Edits to a minibinder against a plant CRAL-TRIO domain

The starting design was a helical minibinder of 73 residues, modelled with its second helix lying along a broad hydrophobic surface of the target, a CRAL-TRIO domain-containing protein from land plants (Embryophyta). All structures and outcomes here were computed rather than measured, so effects on binding are at best plausible predictions.

Target sequence: MGVAEQEAVKQLKLLVDAADEPLKITFQNMHQGYPIETLVRFLKARDWNIAKANKMIVDCLNWRLENGIDNILTKPIIPTDLYKSVRDSQLVGFSGYTRQGLPVIAIGVGLSTFDKQSVNYYVQSHIQMNEYRDRVLLPAAAKKCGKYVGTCVKVLDMTGLRLSALNNIKLLTVISSIDDLNYPEKTDTYYIVNAPYIFSACWKVVKPLLQERTRRKVQVLQGCGRDELLKVMYHGLIISSSC

Starting binder: MLTPRQREFYEEVKRRIRELAADDPEDYAEMFAYLIFIAYLIGGSDFDFFPDPDGLEEILDPEELEFFRRLRE

Co-folded model of the target and the binder:
Amino acid sequence: MGVAEQEAVKQLKLLVDAADEPLKITFQNMHQGYPIETLVRFLKARDWNIAKANKMIVDCLNWRLENGIDNILTKPIIPTDLYKSVRDSQLVGFSGYTRQGLPVIAIGVGLSTFDKQSVNYYVQSHIQMNEYRDRVLLPAAAKKCGKYVGTCVKVLDMTGLRLSALNNIKLLTVISSIDDLNYPEKTDTYYIVNAPYIFSACWKVVKPLLQERTRRKVQVLQGCGRDELLKVMYHGLIISSSC
Amino acid sequence: MLTPRQREFYEEVKRRIRELAADDPEDYAEMFAYLIFIAYLIGGSDFDFFPDPDGLEEILDPEELEFFRRLRE
């Protein structure tokens, strides 16, 4: 990290250290013993602009307080039948670690029996997965590696995706906004597998227009991606049913 | 509202997808819909020039808008 970047981290830390006590407490719960690395995530998300990164992190800390995020892992999804329906409508889960020690989260994006009544519970479940990643999976990975681990790898399985799933685009907008504003720089790489041919062809012509950062982070693999995924993770972690 | 850079980006995306679809409107709409779905799934922090959902009307023609309206019903 260069001298200018070290100075930006130092300045942002001073601003956060001067914040009100409730903000400092939830910041401590968020960073899980890695305050500098956490500040770097917010600086990266705002192109190392200290004032913008400070606004972003303060807004995030207030969001955490207003929504009880520190305690969200103890909050049940009720009724229980609805919880099972949300869980069973989408395969989302921890799948192990990459060979380099990053947690792998596999997401079956192709089918949802999504009921509009479950929107708030789906949002809660998403935030609970993010907090579980941050408070359990990433610290455990760091302990195993003997060094900070701040990102995961996502495997997005498009098996069974129908265009009718786009009826849920407003929910995806809410989820995307939460992640963009409160969980910056948490994904190392997205692997897209079992993509329809029509999407794979589209990706090839669109990819050259994307920034290098996006091209590096988003990898659309052929078929189930077994050969490419085995380069970065163990074969037992590939959970796609169509592999 | 789309910035000039965002508009140029989405117009070039649409042009390339139309060419790929050989001007078949159903194939074009399907390709573009999948791309938008993936963009929202990944999020604007990791994906270029993420469109505001309200800004989709600025980049979509009437046929594309009708296709998305049918999907939302």

Every residue named with a number above 100 belongs to the target, and the rest to the binder. On helix 2, Tyr34, Leu35, Phe37, Ile38 and Ile42 met target side chains including Leu161, Phe199, Trp203 and Tyr190. Helix 1 ran alongside the target helix bearing Val205, Val206 and Leu209. The loop after helix 2 supplied most of the polar contacts, with Asp46 forming salt bridges to Arg213 and Lys217, while helix 4 reached Leu163 and Asn167. Each mutant was made from the best design so far, called the template.

Leu35→Asn/Ile42→Leu/Asp46→Gly/Leu71→Arg ranked far worse than the starting design. Glycine gave up the salt bridges of Asp46 and its hydrogen bond to Tyr190, and Asn35 failed to replace the leucine's packing against Trp203 and Val206. Arg71 only grazed Leu163, whereas Leu42 kept the old partners. Either the polar or the hydrophobic losses could have been responsible.

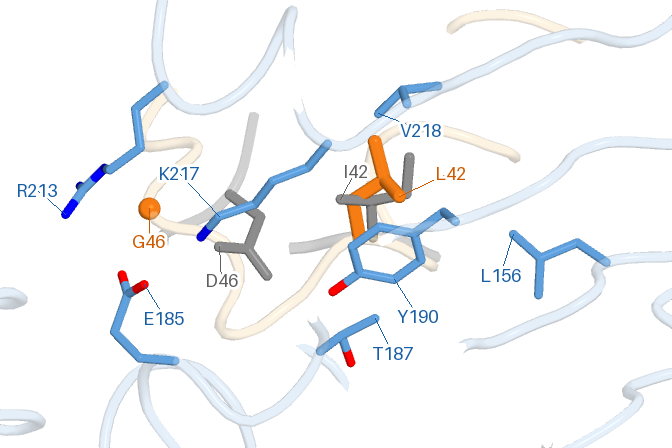
Asp46→Gly and Ile42→Leu near target Tyr190, Arg213, Lys217 and Val218, with old side chains in gray, new ones in orange and target residues in blue. In every panel, a dashed line is a polar contact in that particular model; the text counts only contacts that most of the models share.

The mutant Phe9→Ile/Ile38→Gln/Gly43→Asn/Glu73→Asp also ranked far worse. Phe9 had covered Leu209 and Leu210, but isoleucine merely brushed Leu209. Gln38 kept Phe199 and reached Trp203 while leaving Met158 and Ile192, which put an amide in greasy surroundings that probably suited it poorly. Positions 43 and 73 were marginal both before and after.

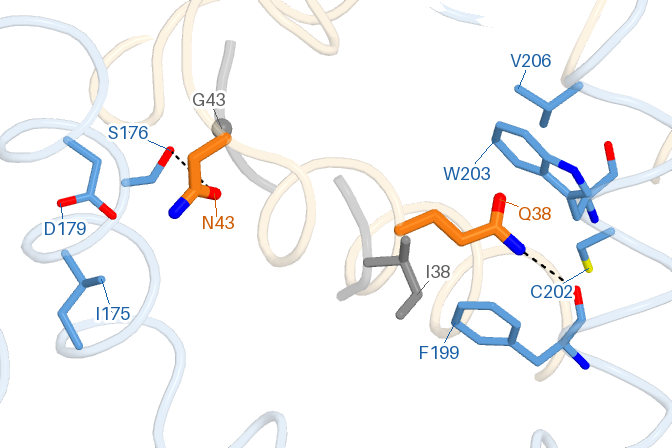
Ile38→Gln and Gly43→Asn with target Ser176, Asp179, Phe199 and Trp203.

Pro51→Val ranked better and became the template. Neither side chain made lasting contact with the target from this loop position. Elsewhere, Tyr34 gained Met158, Tyr40 gained Thr173, and the Asp48 backbone formed a hydrogen bond to Thr214. Removing the proline's restraint may have let the loop settle, though no direct contact explains the gain.

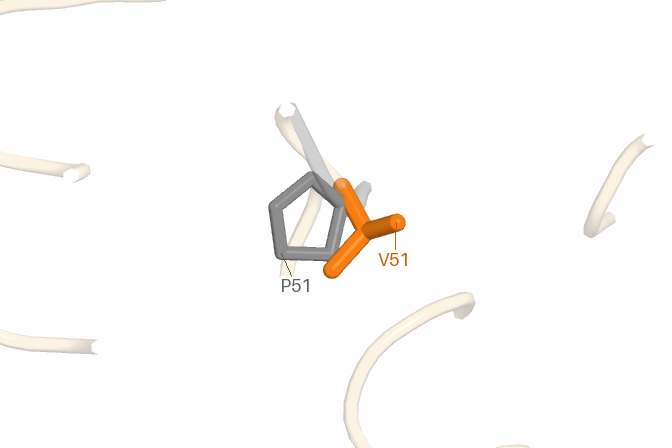
Pro51→Val, with no target residue near enough to draw.

Against the new template, Phe9→Asn/Glu12→Asp/Leu41→Gln/Asp48→Glu ranked much worse. The shorter residues at 9 and 12 scarcely reached Leu209, and Arg16 lost its hydrogen bond to the Val205 backbone. Asp48 had rested against Leu210 and hydrogen-bonded to Thr214 and the Gln211 backbone; glutamate, despite the same charge, held none of this. Gln41 still touched Val109, so the damage seemed to lie in helix 1 and the loop.

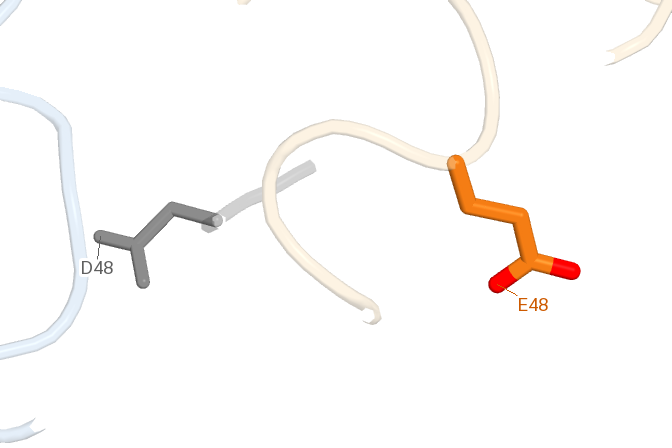
Asp48→Glu, with the old binder superposed on the new pose and no target residue close enough to show.

Gly44→Pro ranked about the same, and the template was unchanged. Proline has no backbone NH to donate, and the glycine's hydrogen bond to Asp180 gave way to packing against that residue. Backbone hydrogen bonds from Ile42 to Tyr190 and from Ser45 to Asp180 also went. Those bonds may have been worth little, or the new packing may have offset them.

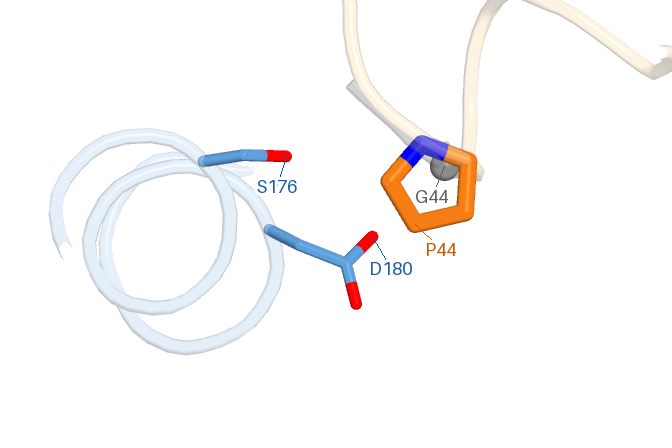
Gly44→Pro beside target Ser176 and Asp180.

With Glu12→Ala/Ile38→Leu/Asp48→His/Pro53→Leu, the design ranked far worse. His48 left the Gln211 and Thr214 site to bond with Asp180, which Ser45 released. Leu38 exchanged Met158 and Ile192 for Trp203, suggesting that shape matters here as well as hydrophobicity. Ala12 stayed against Leu209, and position 53 moved from Thr173 to Ile169. No single edit could be blamed.

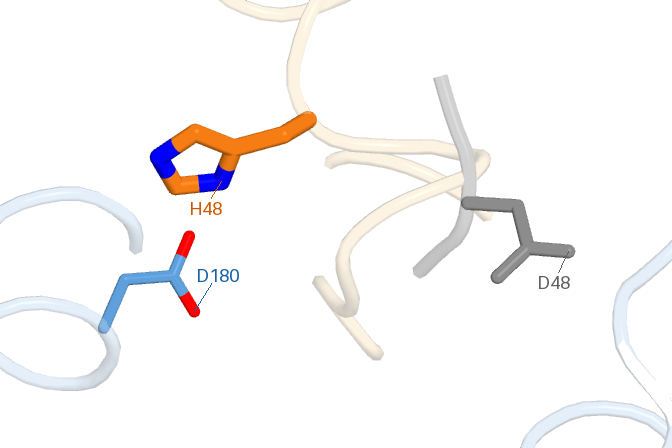
Asp48→His with target Asp180, the old binder overlaid on the new pose.

Leu20→Ile/Met31→Ile/Phe37→Tyr/Arg72→Asn likewise ranked far worse. Both isoleucines retained the previous partners, Tyr37 lost only Val109, and Asn72 dropped a backbone hydrogen bond to Asn167. The unedited Ile17 and Leu35 both came away from Val206. Beta-branched residues may have disturbed the seating of the helices, but these modest changes do not fully explain so large a fall.

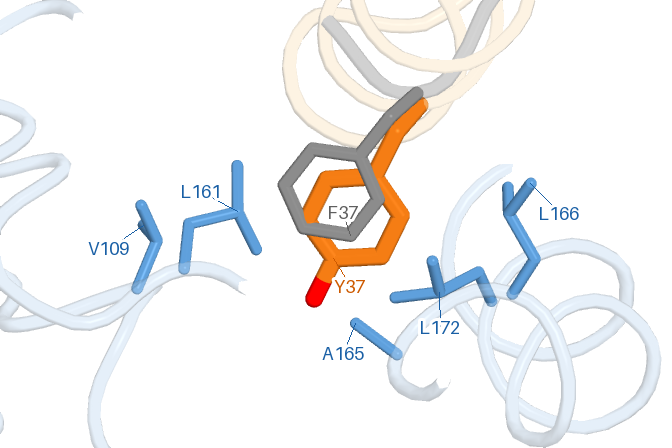
Phe37→Tyr among target Val109, Leu161, Ala165, Leu166 and Leu172.

The combination Glu30→Leu/Leu35→Ser/Tyr40→Val/Asp46→Leu ranked much worse than the template. Leu30 and Val40 preserved their positions' contacts, but Ser35 lost Trp203, and Leu46 traded the aspartate's polar network for contact with Leu210. The binder shifted as a whole, pulling Phe9 off Leu210 and Val13 off Val206. Positions 35 and 46 were the likeliest causes.

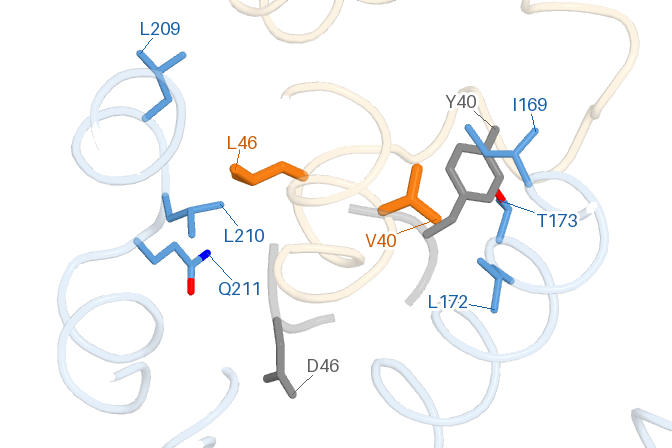
Asp46→Leu and Tyr40→Val near target Ile169, Leu172, Thr173 and Leu210, with the old binder superposed on the new pose.

Ile42→Phe on its own ranked far worse. The ring kept Tyr190 and Val218 and even added Leu156 and Ile192. However, the backbone hydrogen bond to Tyr190 disappeared, Leu35 left Trp203, and the loop lost backbone bonds to Asp180 and Arg213. The extra bulk probably displaced its neighbours, so touching more of the target did not mean fitting it better.

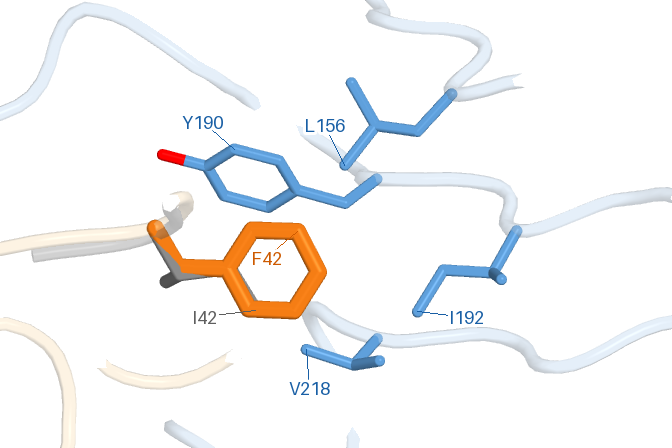
Ile42→Phe against target Leu156, Tyr190, Ile192 and Val218.

For Leu35→Ser/Ser45→Gly/Phe49→Ser/Leu71→Ala, the ranking was again far worse. Ser35 only skimmed Cys202 and Val206, Gly45 retained just a backbone bond to Asp180, and Ala71 kept Leu163 while losing Leu166 and Asn167. Phe49 had offered little contact to begin with. The binder shifted much as in the earlier mutant containing Ser35, casting suspicion on their shared edit.

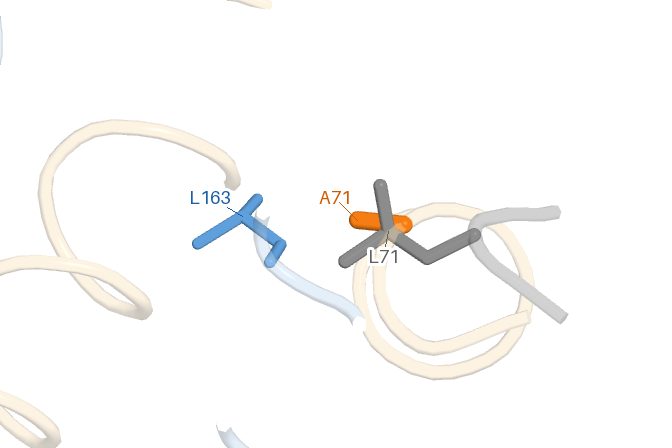
Leu71→Ala beside target Leu163, with the old binder placed on the new pose.

Phe9→Ile/Ile38→Leu/Tyr40→Lys/Asp46→Thr ranked much worse. Thr46 held the backbone bond to Thr214 but, being neutral, could not form salt bridges with Arg213 and Lys217. Ile9 again fell short of Leu210, Leu38 lost Met158, and Lys40 lost Thr173. The missing charge was a plausible contributor among these losses.

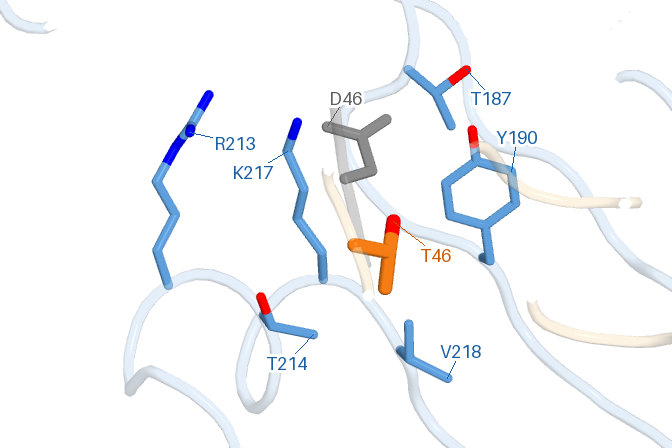
Asp46→Thr with target Tyr190, Arg213, Thr214 and Lys217.

The mutant Glu12→Gln/Leu35→Val/Asp48→Glu/Phe67→His ranked worse. Gln12 stayed on Leu209, and Val35 held Val206 without reaching Trp203. Glutamate at 48 once more found no stable partner, and His67 let go of Leu163. Keeping position 35 hydrophobic may have softened the fall relative to the serine and asparagine mutants, although the accompanying edits differed.

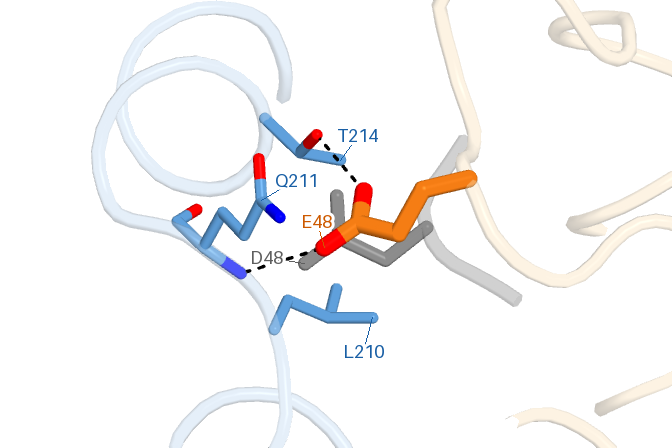
Asp48→Glu near target Leu210, Gln211 and Thr214.

Leu35→Ser alone ranked far worse. The small hydroxyl side chain could not replace leucine against Trp203 and Val206, and the familiar shift returned: Tyr34 and Ile38 moved onto Cys202, while Phe9, Val13 and Arg16 lost contacts. This edit was therefore enough to cause the rearrangement, which suggests that Leu35 sets the register of both helices on the target.

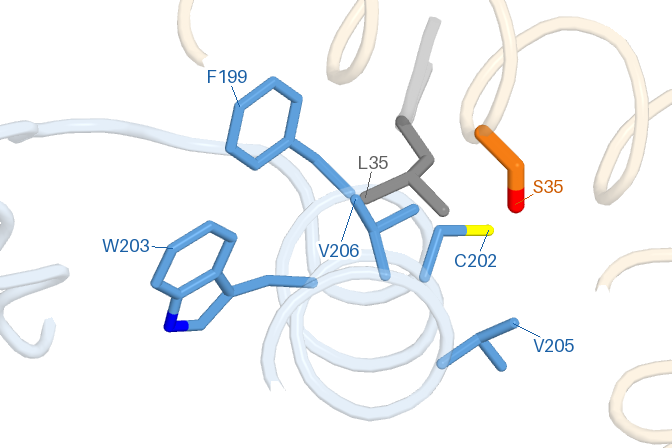
Leu35→Ser among target Phe199, Cys202, Trp203, Val205 and Val206.

Glu12→Leu/Arg16→Val/Glu30→Gln/Leu35→Arg ranked far worse too. The binder could not be placed reliably, so there were no new contacts to interpret. A charge at the hydrophobic site of Leu35 would be expected to be costly, as might losing the reach of Arg16 to Val205 and Leu209, but both explanations remain conjecture.

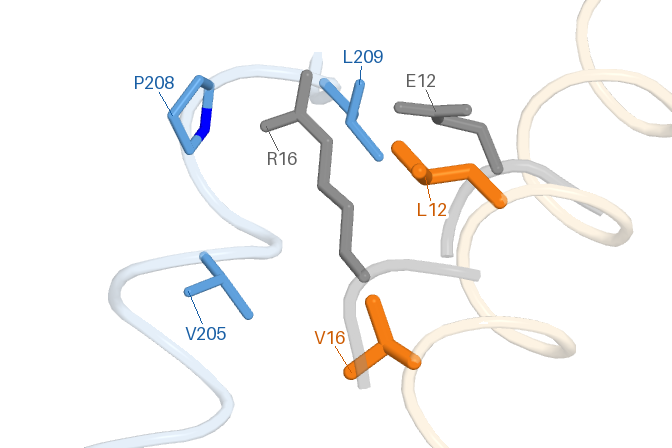
Arg16→Val and Glu12→Leu near target Val205, Pro208 and Leu209, with the mutant superposed on the earlier design's pose.

Asp27→Leu/Phe37→Leu/Gly44→Pro/Glu73→Ala ranked better and became the template. Leu27 offered Ile198 a hydrophobic neighbour in place of a carboxylate. Leu37 kept Leu161, Ala165 and Leu166 while giving up Val109 and Leu172, Pro44 lay against Ser176 and Asp180, and position 73 stayed off the interface. The match at Ile198 is an attractive explanation, especially as Pro44 alone had been neutral, but the credit cannot be divided among the edits.

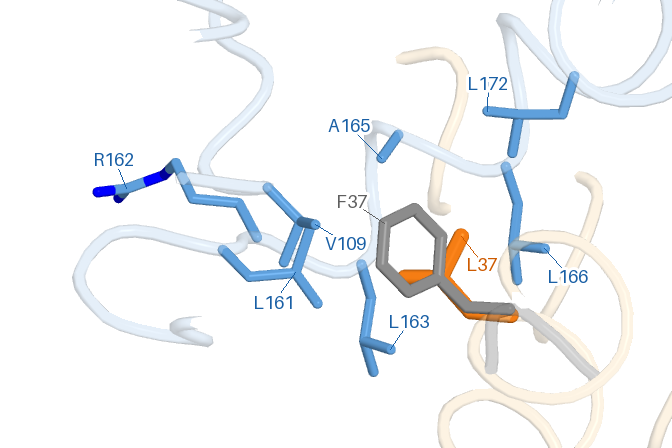
Phe37→Leu with target Val109, Leu161, Ala165, Leu166 and Leu172.

That mutant was the best design overall, carrying Asp27→Leu/Phe37→Leu/Gly44→Pro/Pro51→Val/Glu73→Ala. It ranked better than the start, and its interface was predicted with confidence.

Final binder: MLTPRQREFYEEVKRRIRELAADDPELYAEMFAYLILIAYLIGPSDFDFFVDPDGLEEILDPEELEFFRRLRA

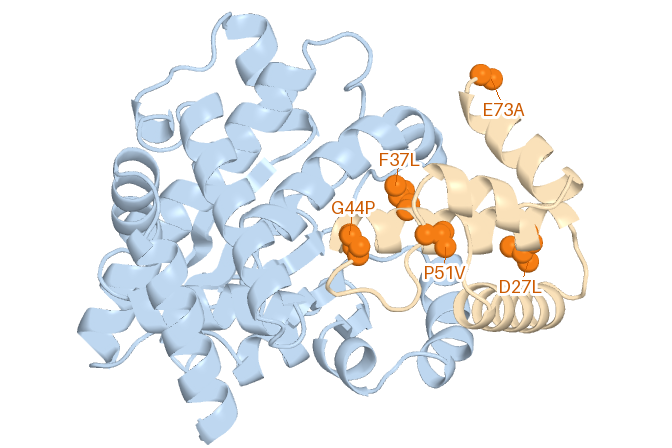
The final complex, with the target in pale blue, the binder in pale orange and side chains that differ from the start as orange spheres.

Against this target, the predictions favor a closely fitted hydrophobic helix followed by an acidic loop. The firmest evidence, from single edits, supports leucine at binder position 35 against Trp203 and Val206, isoleucine over a bulky ring at 42, and valine over proline at 51. Combined edits suggest keeping a large aromatic at 9 for Leu209 and Leu210, isoleucine at 38, and aspartates at 46 and 48, the first for Arg213 and Lys217 and the second for Gln211 and Thr214. Leucines at 27 and 37 and proline at 44 are compatible with the best predicted interface. The changes to avoid are a small or polar residue at 35 and added bulk at 42, and probably also removing the charge at 46 or lengthening the side chain at 48, even by one methylene.